The binder covers a surface of Octopus phospholipase A2 formed by helices and adjoining loops, where aromatic side chains and leucines lie among polar and charged residues. It is a helical minibinder of 91 residues and meets this surface mainly through its third and fourth helices. All structures and binding effects described here are predictions, not experimental findings.

Target sequence: MFQHLLVLFLGCFLTTDGLITEKRSLDSFGEMIQSETGRNPFDFNGYGKWCGFGGSGDPVDSIDNCCRNHDHCYERVNRAECDSLTHTKVYFASYHWYKHQGLIYCLNNNECQQATCMCDKAAATCFHDHLADYNVWNQSHLAKILGGLFKHHHG

Starting binder sequence: NLEEVHEALEKELEKIKKKDEITEEDKKELRKLVRDFAKALKESGGPFQAMIIEGPVAEMIAIIRNSKAGKDKLIKIIKELIEIYEDLAKQ

Predicted starting complex, target first:
Amino acid sequence: MFQHLLVLFLGCFLTTDGLITEKRSLDSFGEMIQSETGRNPFDFNGYGKWCGFGGSGDPVDSIDNCCRNHDHCYERVNRAECDSLTHTKVYFASYHWYKHQGLIYCLNNNECQQATCMCDKAAATCFHDHLADYNVWNQSHLAKILGGLFKHHHG
Amino acid sequence: NLEEVHEALEKELEKIKKKDEITEEDKKELRKLVRDFAKALKESGGPFQAMIIEGPVAEMIAIIRNSKAGKDKLIKIIKELIEIYEDLAKQ
């Protein structure tokens, strides 16, 4: 009896790192980008040809190529793990993640959430690895204005 | 709020299942529910996520507006929205 209670209590302590991911589930990709890059996630919206909803053509740089790969990842996951009739379910997936020793882990998710989390992890890691290539002139003027407004509201 | 929209989606699902043919009014009602769902999500999420879902919501509305959208497609869309809500409620 007491030994079972002790094990459960220790198990709770060993999982406290996961508590840092209990924020609003819809904000997880933005939070992941900020965690990996130190940038406002809006810096990666309206960037190049692929950063934002949709996209086409050859990426303008390495940051834009991260977004192209992310869009392709979402397309695969919508067809497979999310089995989305509208091909949009990944955009609404609420997943759990945490960061430990500089690495992102996707855990405690269903198949659609897990695959979506892995797409977002790959994109955030790609942004981190290519951050020196970020060029403000590749972001649309409208996106810069919208991003500035949301910075003041901690959005 | 999301709970109210979820209840409306469940009711709409049962209504659509009982119909033999889908009318343009049925499609209009579902497009309104999709907009209500999106509004509720934007109110509960952050501004970055709110901006990200605008395109997907517009795409979903366009699918419903398509003249080829029949009963089976509408039912699947409603079920998908209910699944999204249920996943969010498990938080």

Each step makes one or more substitutions in the parent sequence, the best binder design so far, and compares the variant with that parent.

Step 1 makes p.Phe48Leu in helix 3, where the phenylalanine rests against target Phe29, Gly30, Pro41 and Phe42. The substitution is predicted to hurt binding severely and is discarded. The variant cannot be placed reliably on the target, so its contacts are unknown. Leucine may be too small to cover this patch as a ring does.

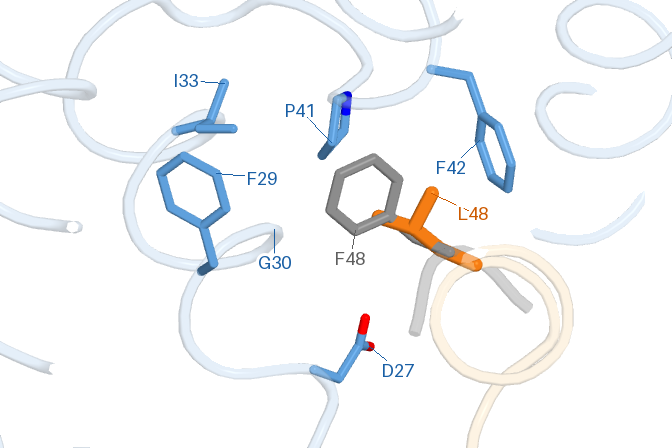
The p.Phe48Leu site, with the old side chain in gray, the new one in orange, and target residues including Phe29, Pro41 and Phe42 in blue. Throughout, dashed lines are the polar contacts of just the one model drawn; the text counts only contacts that most of the models share.

Step 2 makes p.Glu59Lys in helix 3, where the glutamate only grazes target Phe53 and Thr88. Predicted affinity rises, and the variant becomes the parent sequence. Lysine lies against both residues and hydrogen-bonds to the backbone of target Thr86. Its long hydrocarbon stem probably suits the aromatic surface, while its amine can donate a hydrogen bond that glutamate cannot.

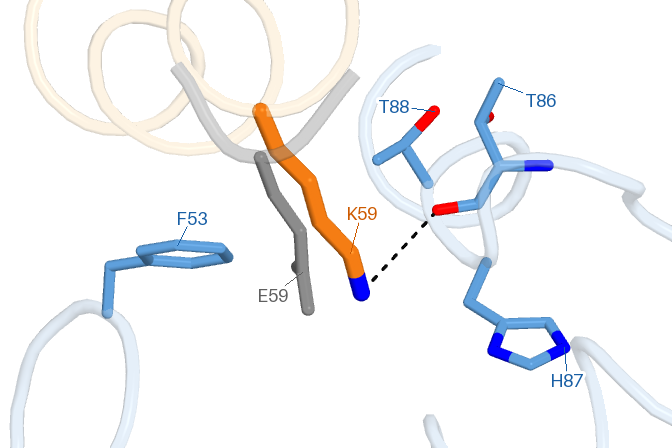
The p.Glu59Lys site with target Phe53, Thr86, His87 and Thr88.

Step 3 combines p.Pro47Tyr + p.Met51Phe + p.Gly55Arg in helix 3. The proline touches target Phe42 and Phe150, the methionine meets Phe42 and Asn45, and the glycine skims Phe53. With these substitutions, binding is expected to be poorer, so the parent stays. Tyrosine adds target His153 and His154, phenylalanine adds Leu146, and arginine leans on Phe53, but binder Phe48 loses target Phe29. The added bulk may disturb existing packing, although no single substitution can be blamed.

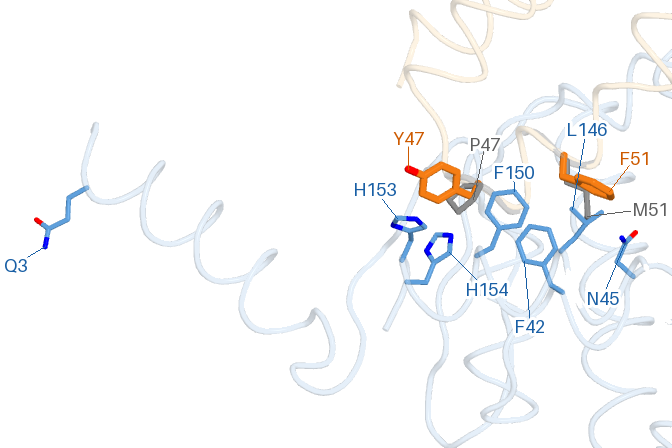
The p.Pro47Tyr + p.Met51Phe sites with target Phe42, Asn45, Leu146, Phe150, His153 and His154.

Step 4 alters the loop before helix 3 by p.Gly46Arg, replacing a glycine in marginal contact with target Asp27. The modelled grip is greatly loosened, and the variant is dropped. Despite the nearby negative charge, arginine finds no stable partner. Binder Pro47 loses target Phe42, and binder Gln49 shifts from target Leu26 and Asp27 to Phe92. The loop may need glycine's small size or flexibility.

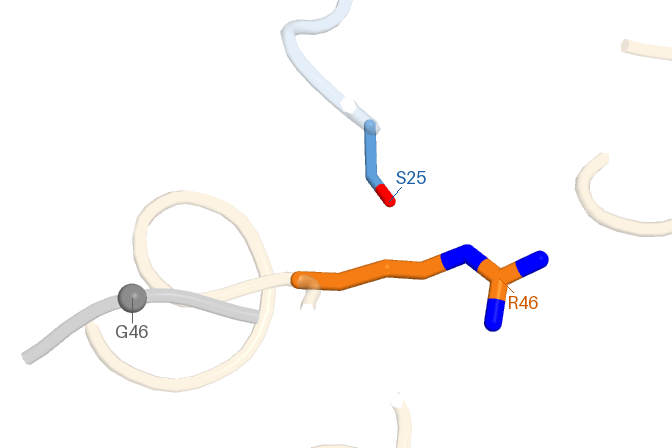
The p.Gly46Arg site with target Ser25, the old binder superimposed on the new pose.

Step 5 makes p.Met60Ile in helix 3, where the methionine contacts target Thr86 and Phe92. This is a predicted winner for binding and joins the parent sequence. Isoleucine keeps both contacts and adds target Thr88. Its branched, less flexible side chain plausibly fits more snugly between the threonines and the ring.

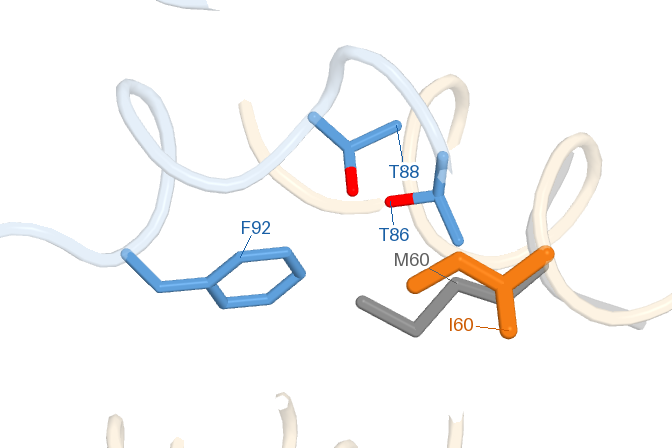
The p.Met60Ile site with target Thr86, Thr88 and Phe92.

Step 6 makes p.Gln91Asn at the binder's C terminus, which touches target His96 and hydrogen-bonds through its backbone to target Arg24. The substitution is predicted neither to help nor to hurt binding appreciably, so glutamine stays. Asparagine keeps the histidine contact and bonds instead to the backbone of target Ser94, apparently an even exchange.

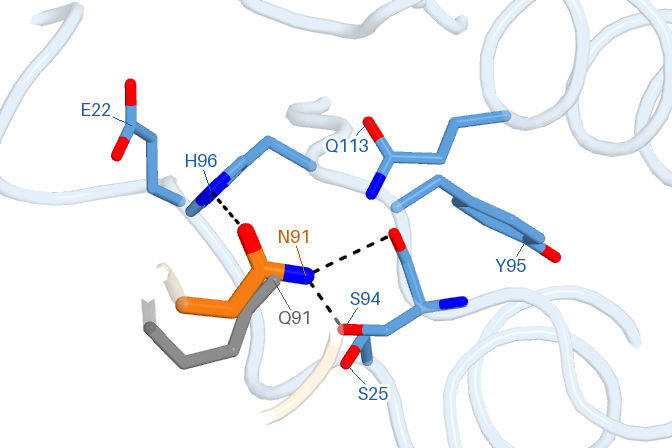
The p.Gln91Asn site with target Ser94, Tyr95 and His96.

Step 7 makes p.Asp87His in helix 4, where the aspartate hydrogen-bonds to target Asn110. Computed affinity falls sharply, and the parent is kept. Histidine hardly engages the asparagine, and binder Phe48 loses contact with target Asp27. The compact carboxylate seems better placed to accept this hydrogen bond, though the contacts do not fully explain so large an effect.

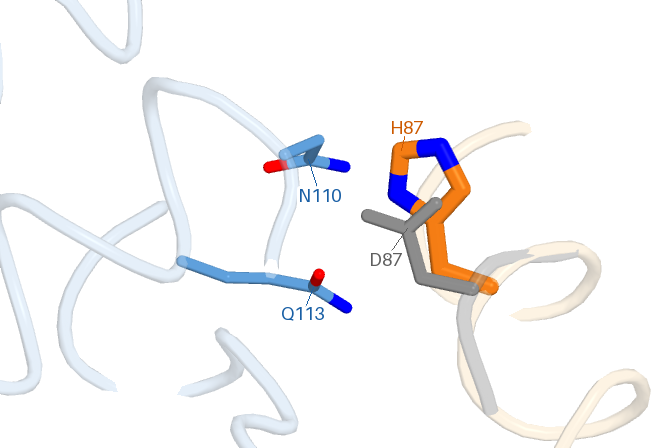
The p.Asp87His site with target Asn110 and Gln113.

Step 8 combines p.Phe48Trp + p.Gln49Ala + p.Ile52Phe in helix 3. In the parent, the phenylalanine contacts target Asp27, Phe29, Gly30, Ile33, Pro41 and Phe42, the glutamine meets Leu26 and Asp27, and the isoleucine just brushes Tyr91. Binding is expected to be better, and all three substitutions enter the parent sequence.

Binder Trp48 covers target Phe29, Gly30, Pro41 and Phe42, while binder Phe52 reaches an aromatic cluster of target Phe29, Tyr74 and Tyr91. Alanine keeps the glutamine's partners, and the backbones of binder Ala49 and Gly46 now hydrogen-bond to target Asp27. Larger rings may fill the surface while a smaller neighbour lets the backbone approach, but their contributions are not separated here.

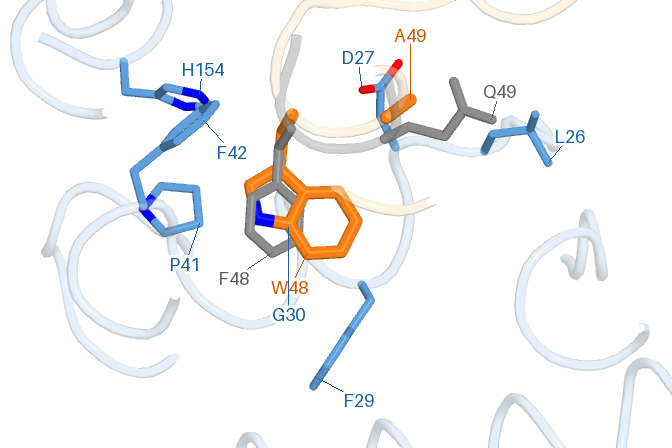
The p.Phe48Trp + p.Gln49Ala sites with target Leu26, Asp27, Phe29, Gly30, Pro41 and Phe42.

Step 9 alters the binder by p.Trp48Glu, replacing the ring that lies over target Phe29, Gly30, Pro41 and Phe42. The predicted grip is much looser, so tryptophan stays. Of those partners, glutamate retains only Phe42, and it sits close to the negatively charged target Asp27. The backbone hydrogen bonds from binder Gly46 and Ala49 disappear. Repulsion probably compounds the loss of nonpolar contact.

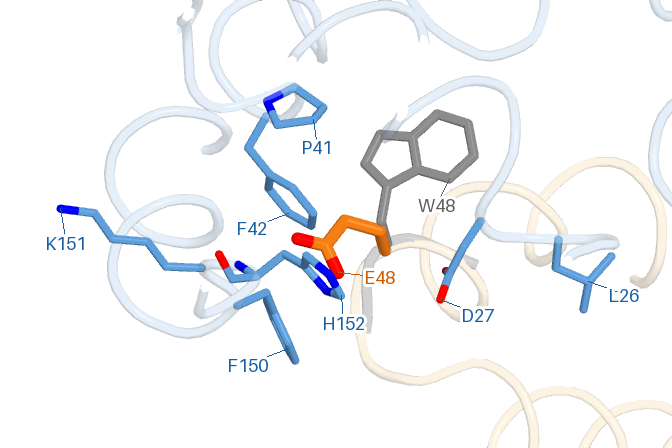
The p.Trp48Glu site with target Leu26, Asp27, Pro41 and Phe42.

Step 10 makes p.Trp48Tyr, exchanging the tryptophan on that same patch for another aromatic residue. This is a predicted loser for binding by a wide margin and is not kept. Tyrosine hydrogen-bonds to target Gln34 but misses Phe29, and binder Phe52 loses target Tyr74 and Tyr91. Satisfying the hydroxyl may draw the helix out of position, so aromatic character alone seems insufficient.

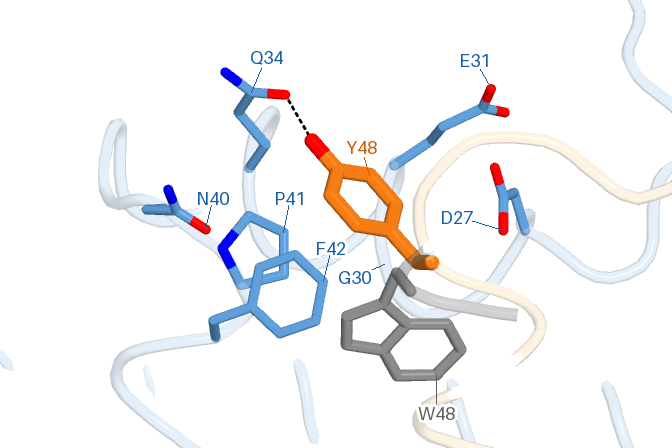
The p.Trp48Tyr site with target Asp27, Gly30, Gln34, Pro41 and Phe42.

Step 11 combines p.Gly46Asp + p.Pro56Phe + p.Ile60Phe. The loop glycine bonds to target Asp27; in helix 3, the proline nestles among target Phe53, Thr88, Tyr91 and Phe92, and the isoleucine meets Thr86, Thr88 and Phe92. The combination is predicted to hurt binding badly and is discarded. No dependable model of the complex emerges. Repulsion from the target aspartate and crowding by the new rings are both possible causes.

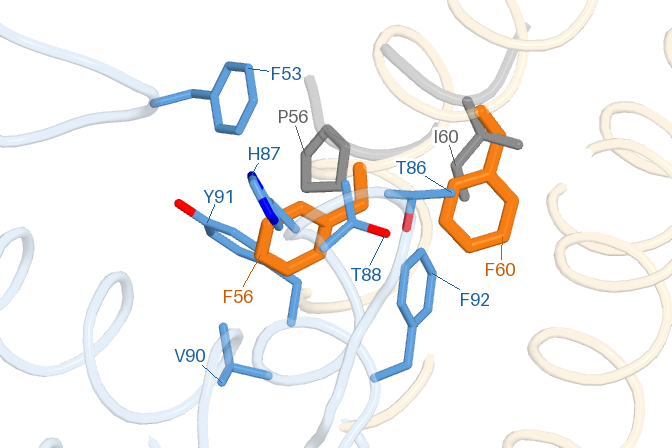
The p.Pro56Phe + p.Ile60Phe sites with target Phe53, Thr86, Thr88, Tyr91 and Phe92, the variant superimposed on the parent's pose.

Step 12 makes p.Pro56Ser alone, at the proline bordered by target Phe53, Thr88, Tyr91 and Phe92. Predicted affinity falls steeply, and proline is retained. Serine makes only glancing contact with target Thr88 and Tyr91, while binder Phe52 loses target Phe29 and Tyr74. A small polar side chain probably fills this aromatic hollow poorly, and removing proline may also reshape the helix.

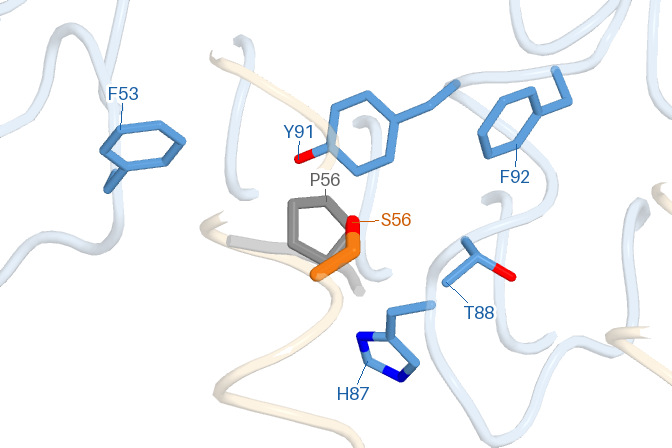
The p.Pro56Ser site with target Phe53, Thr88, Tyr91 and Phe92.

Step 13 combines p.Gly46Lys + p.Trp48Leu + p.Phe52Ile. The glycine bonds to target Asp27, the tryptophan covers the patch around Pro41, and the phenylalanine meets Phe29, Tyr74 and Tyr91. Binding is expected to be far poorer, and the parent stands. The glycine's hydrogen bond is gone, leucine holds only target Phe42, and isoleucine scarcely reaches target Tyr91. The smaller aliphatic side chains probably underfill the surface, although the loop substitution may also contribute.

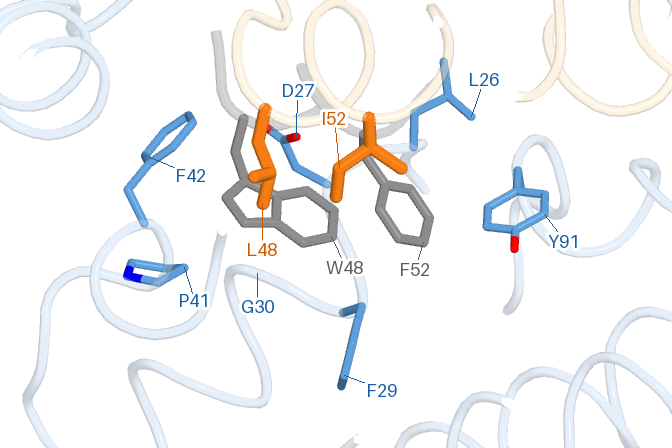
The p.Trp48Leu + p.Phe52Ile sites with target Phe29, Gly30, Pro41, Phe42 and Tyr91.

Step 14 alters helices 3 and 4 by p.Ile53Met + p.Ile60Asp + p.Glu80Asn. Both isoleucines touch target Phe92, the second also meeting Thr86 and Thr88, while the glutamate hydrogen-bonds to target Ser84 and Thr86 and lies against Lys89. The computed grip is greatly weakened, and none is kept. The variant's placement is too uncertain to assign contacts. Burying aspartate beside an aromatic ring could be costly, as could disturbing the glutamate's bonds.

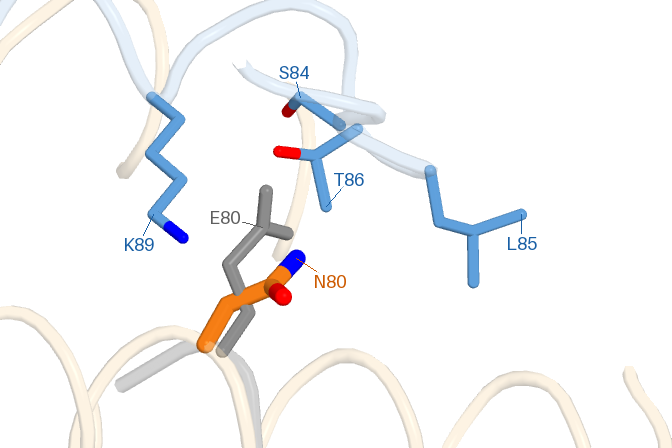
The p.Glu80Asn site with target Ser84, Leu85, Thr86 and Lys89, the variant superimposed on the parent's pose.

Step 15 combines p.Phe52Ile + p.Lys59Gly + p.Asp87Glu. The phenylalanine sits among target Phe29, Tyr74 and Tyr91, the lysine runs along Phe53 and Thr88, and the aspartate bonds to Asn110. The variant loses heavily in predicted binding and is set aside. Isoleucine only grazes target Tyr91, glycine has no lasting contact, and glutamate bonds to target Gln113 instead. Binder Val57 and Ile60 also lose target Phe92, suggesting that helix 3 sits less closely.

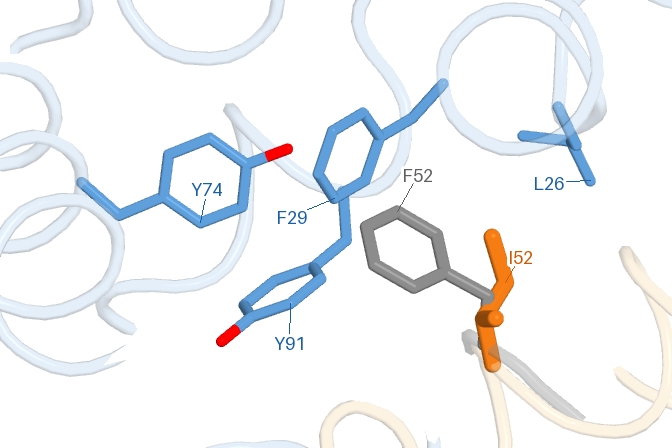
The p.Phe52Ile site with target Leu26, Phe29, Tyr74 and Tyr91.

Step 16 combines p.Ala49Leu + p.Lys59Glu + p.Ile84Val. The alanine contacts target Leu26 and Asp27, the lysine meets Phe53 and Thr88, and the isoleucine, in helix 4, touches Phe92. Together they are predicted to hurt binding greatly, leaving the parent unchanged. Leucine keeps the backbone bond to target Asp27, valine still meets Phe92, and glutamate trades Thr88 for His87. Binder Trp48 and Phe52 both lose target Phe29. Step 2 makes the glutamate a suspect, but the other substitutions may share responsibility.

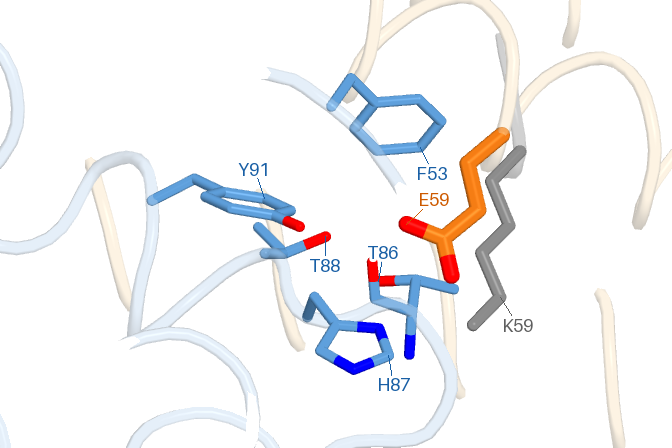
The p.Lys59Glu site with target Phe53, Thr86, His87 and Thr88.

Step 17 combines p.Trp48Phe + p.Phe52Ile + p.Lys59Gly, replacing the rings that share target Phe29 and the lysine beside target Phe53 and Thr88. Predicted affinity falls far below that of the parent, which is retained. Binder Phe48 keeps the tryptophan's partners, but isoleucine hardly meets target Tyr91, glycine makes no persistent contact, and binder Ala49 loses its bond to target Asp27. The substitutions shared with step 15 are likely contributors, though neither is tested alone.

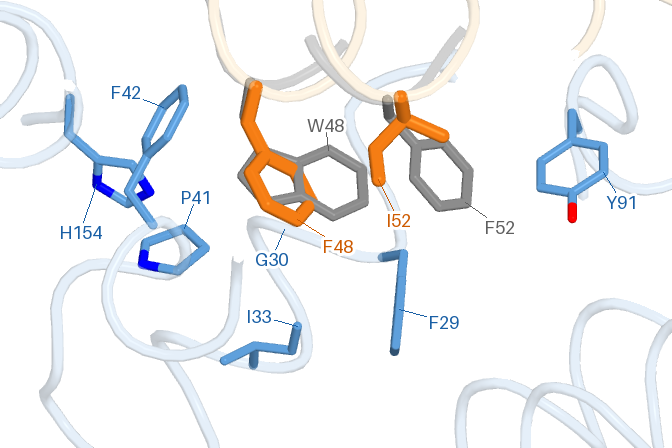
The p.Trp48Phe + p.Phe52Ile sites with target Phe29, Gly30, Pro41, Phe42 and Tyr91.

The best design is the parent sequence from step 8, carrying p.Phe48Trp + p.Gln49Ala + p.Ile52Phe + p.Glu59Lys + p.Met60Ile. It is predicted to bind far better than the starting binder, and its interface is modelled with confidence.

Final binder sequence: NLEEVHEALEKELEKIKKKDEITEEDKKELRKLVRDFAKALKESGGPWAAMFIEGPVAKIIAIIRNSKAGKDKLIKIIKELIEIYEDLAKQ

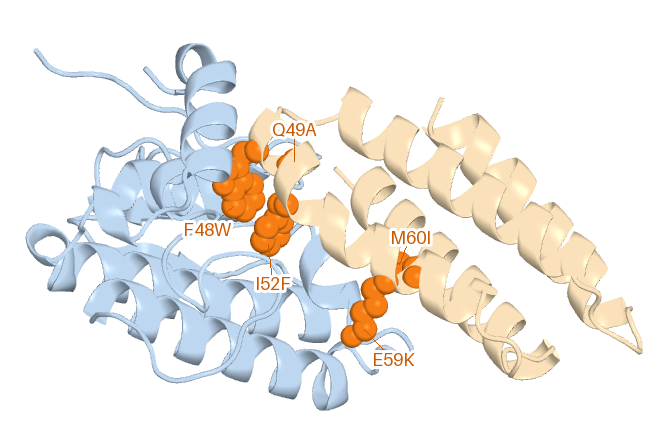
The whole final complex, with the target in pale blue, the binder in pale orange and side chains that differ from the start as orange spheres.

The predictions favor a binder whose helix 3 fits closely against the target's aromatic surface. Tryptophan at binder position 48 and phenylalanine at 52 cover target Phe29 and its neighbours, and are favored as a set with alanine at 49. Single substitutions support proline at 56, lysine over glutamate at 59, and isoleucine over methionine at 60, facing the region around target Phe53, Thr88 and Phe92. Binder Leu41, Ile53, Val57 and Ile84 complete the nonpolar surroundings of target Phe92, though their individual importance is untested.

Around this core, the predictions favor glycine at binder position 46, with its backbone available to target Asp27, and aspartate at 87, facing target Asn110. Binder Glu80 bonds to target Ser84 and Thr86, and binder Glu83 forms a salt bridge with target Lys89, while the terminal position accepts glutamine or asparagine. The predictions disfavor leucine, glutamate or tyrosine at binder position 48, arginine at 46, serine at 56 and histidine at 87. Combined substitutions also caution, less directly, against shrinking 52 and 59 together, placing large rings at 56 and 60, or burying a charge at 60.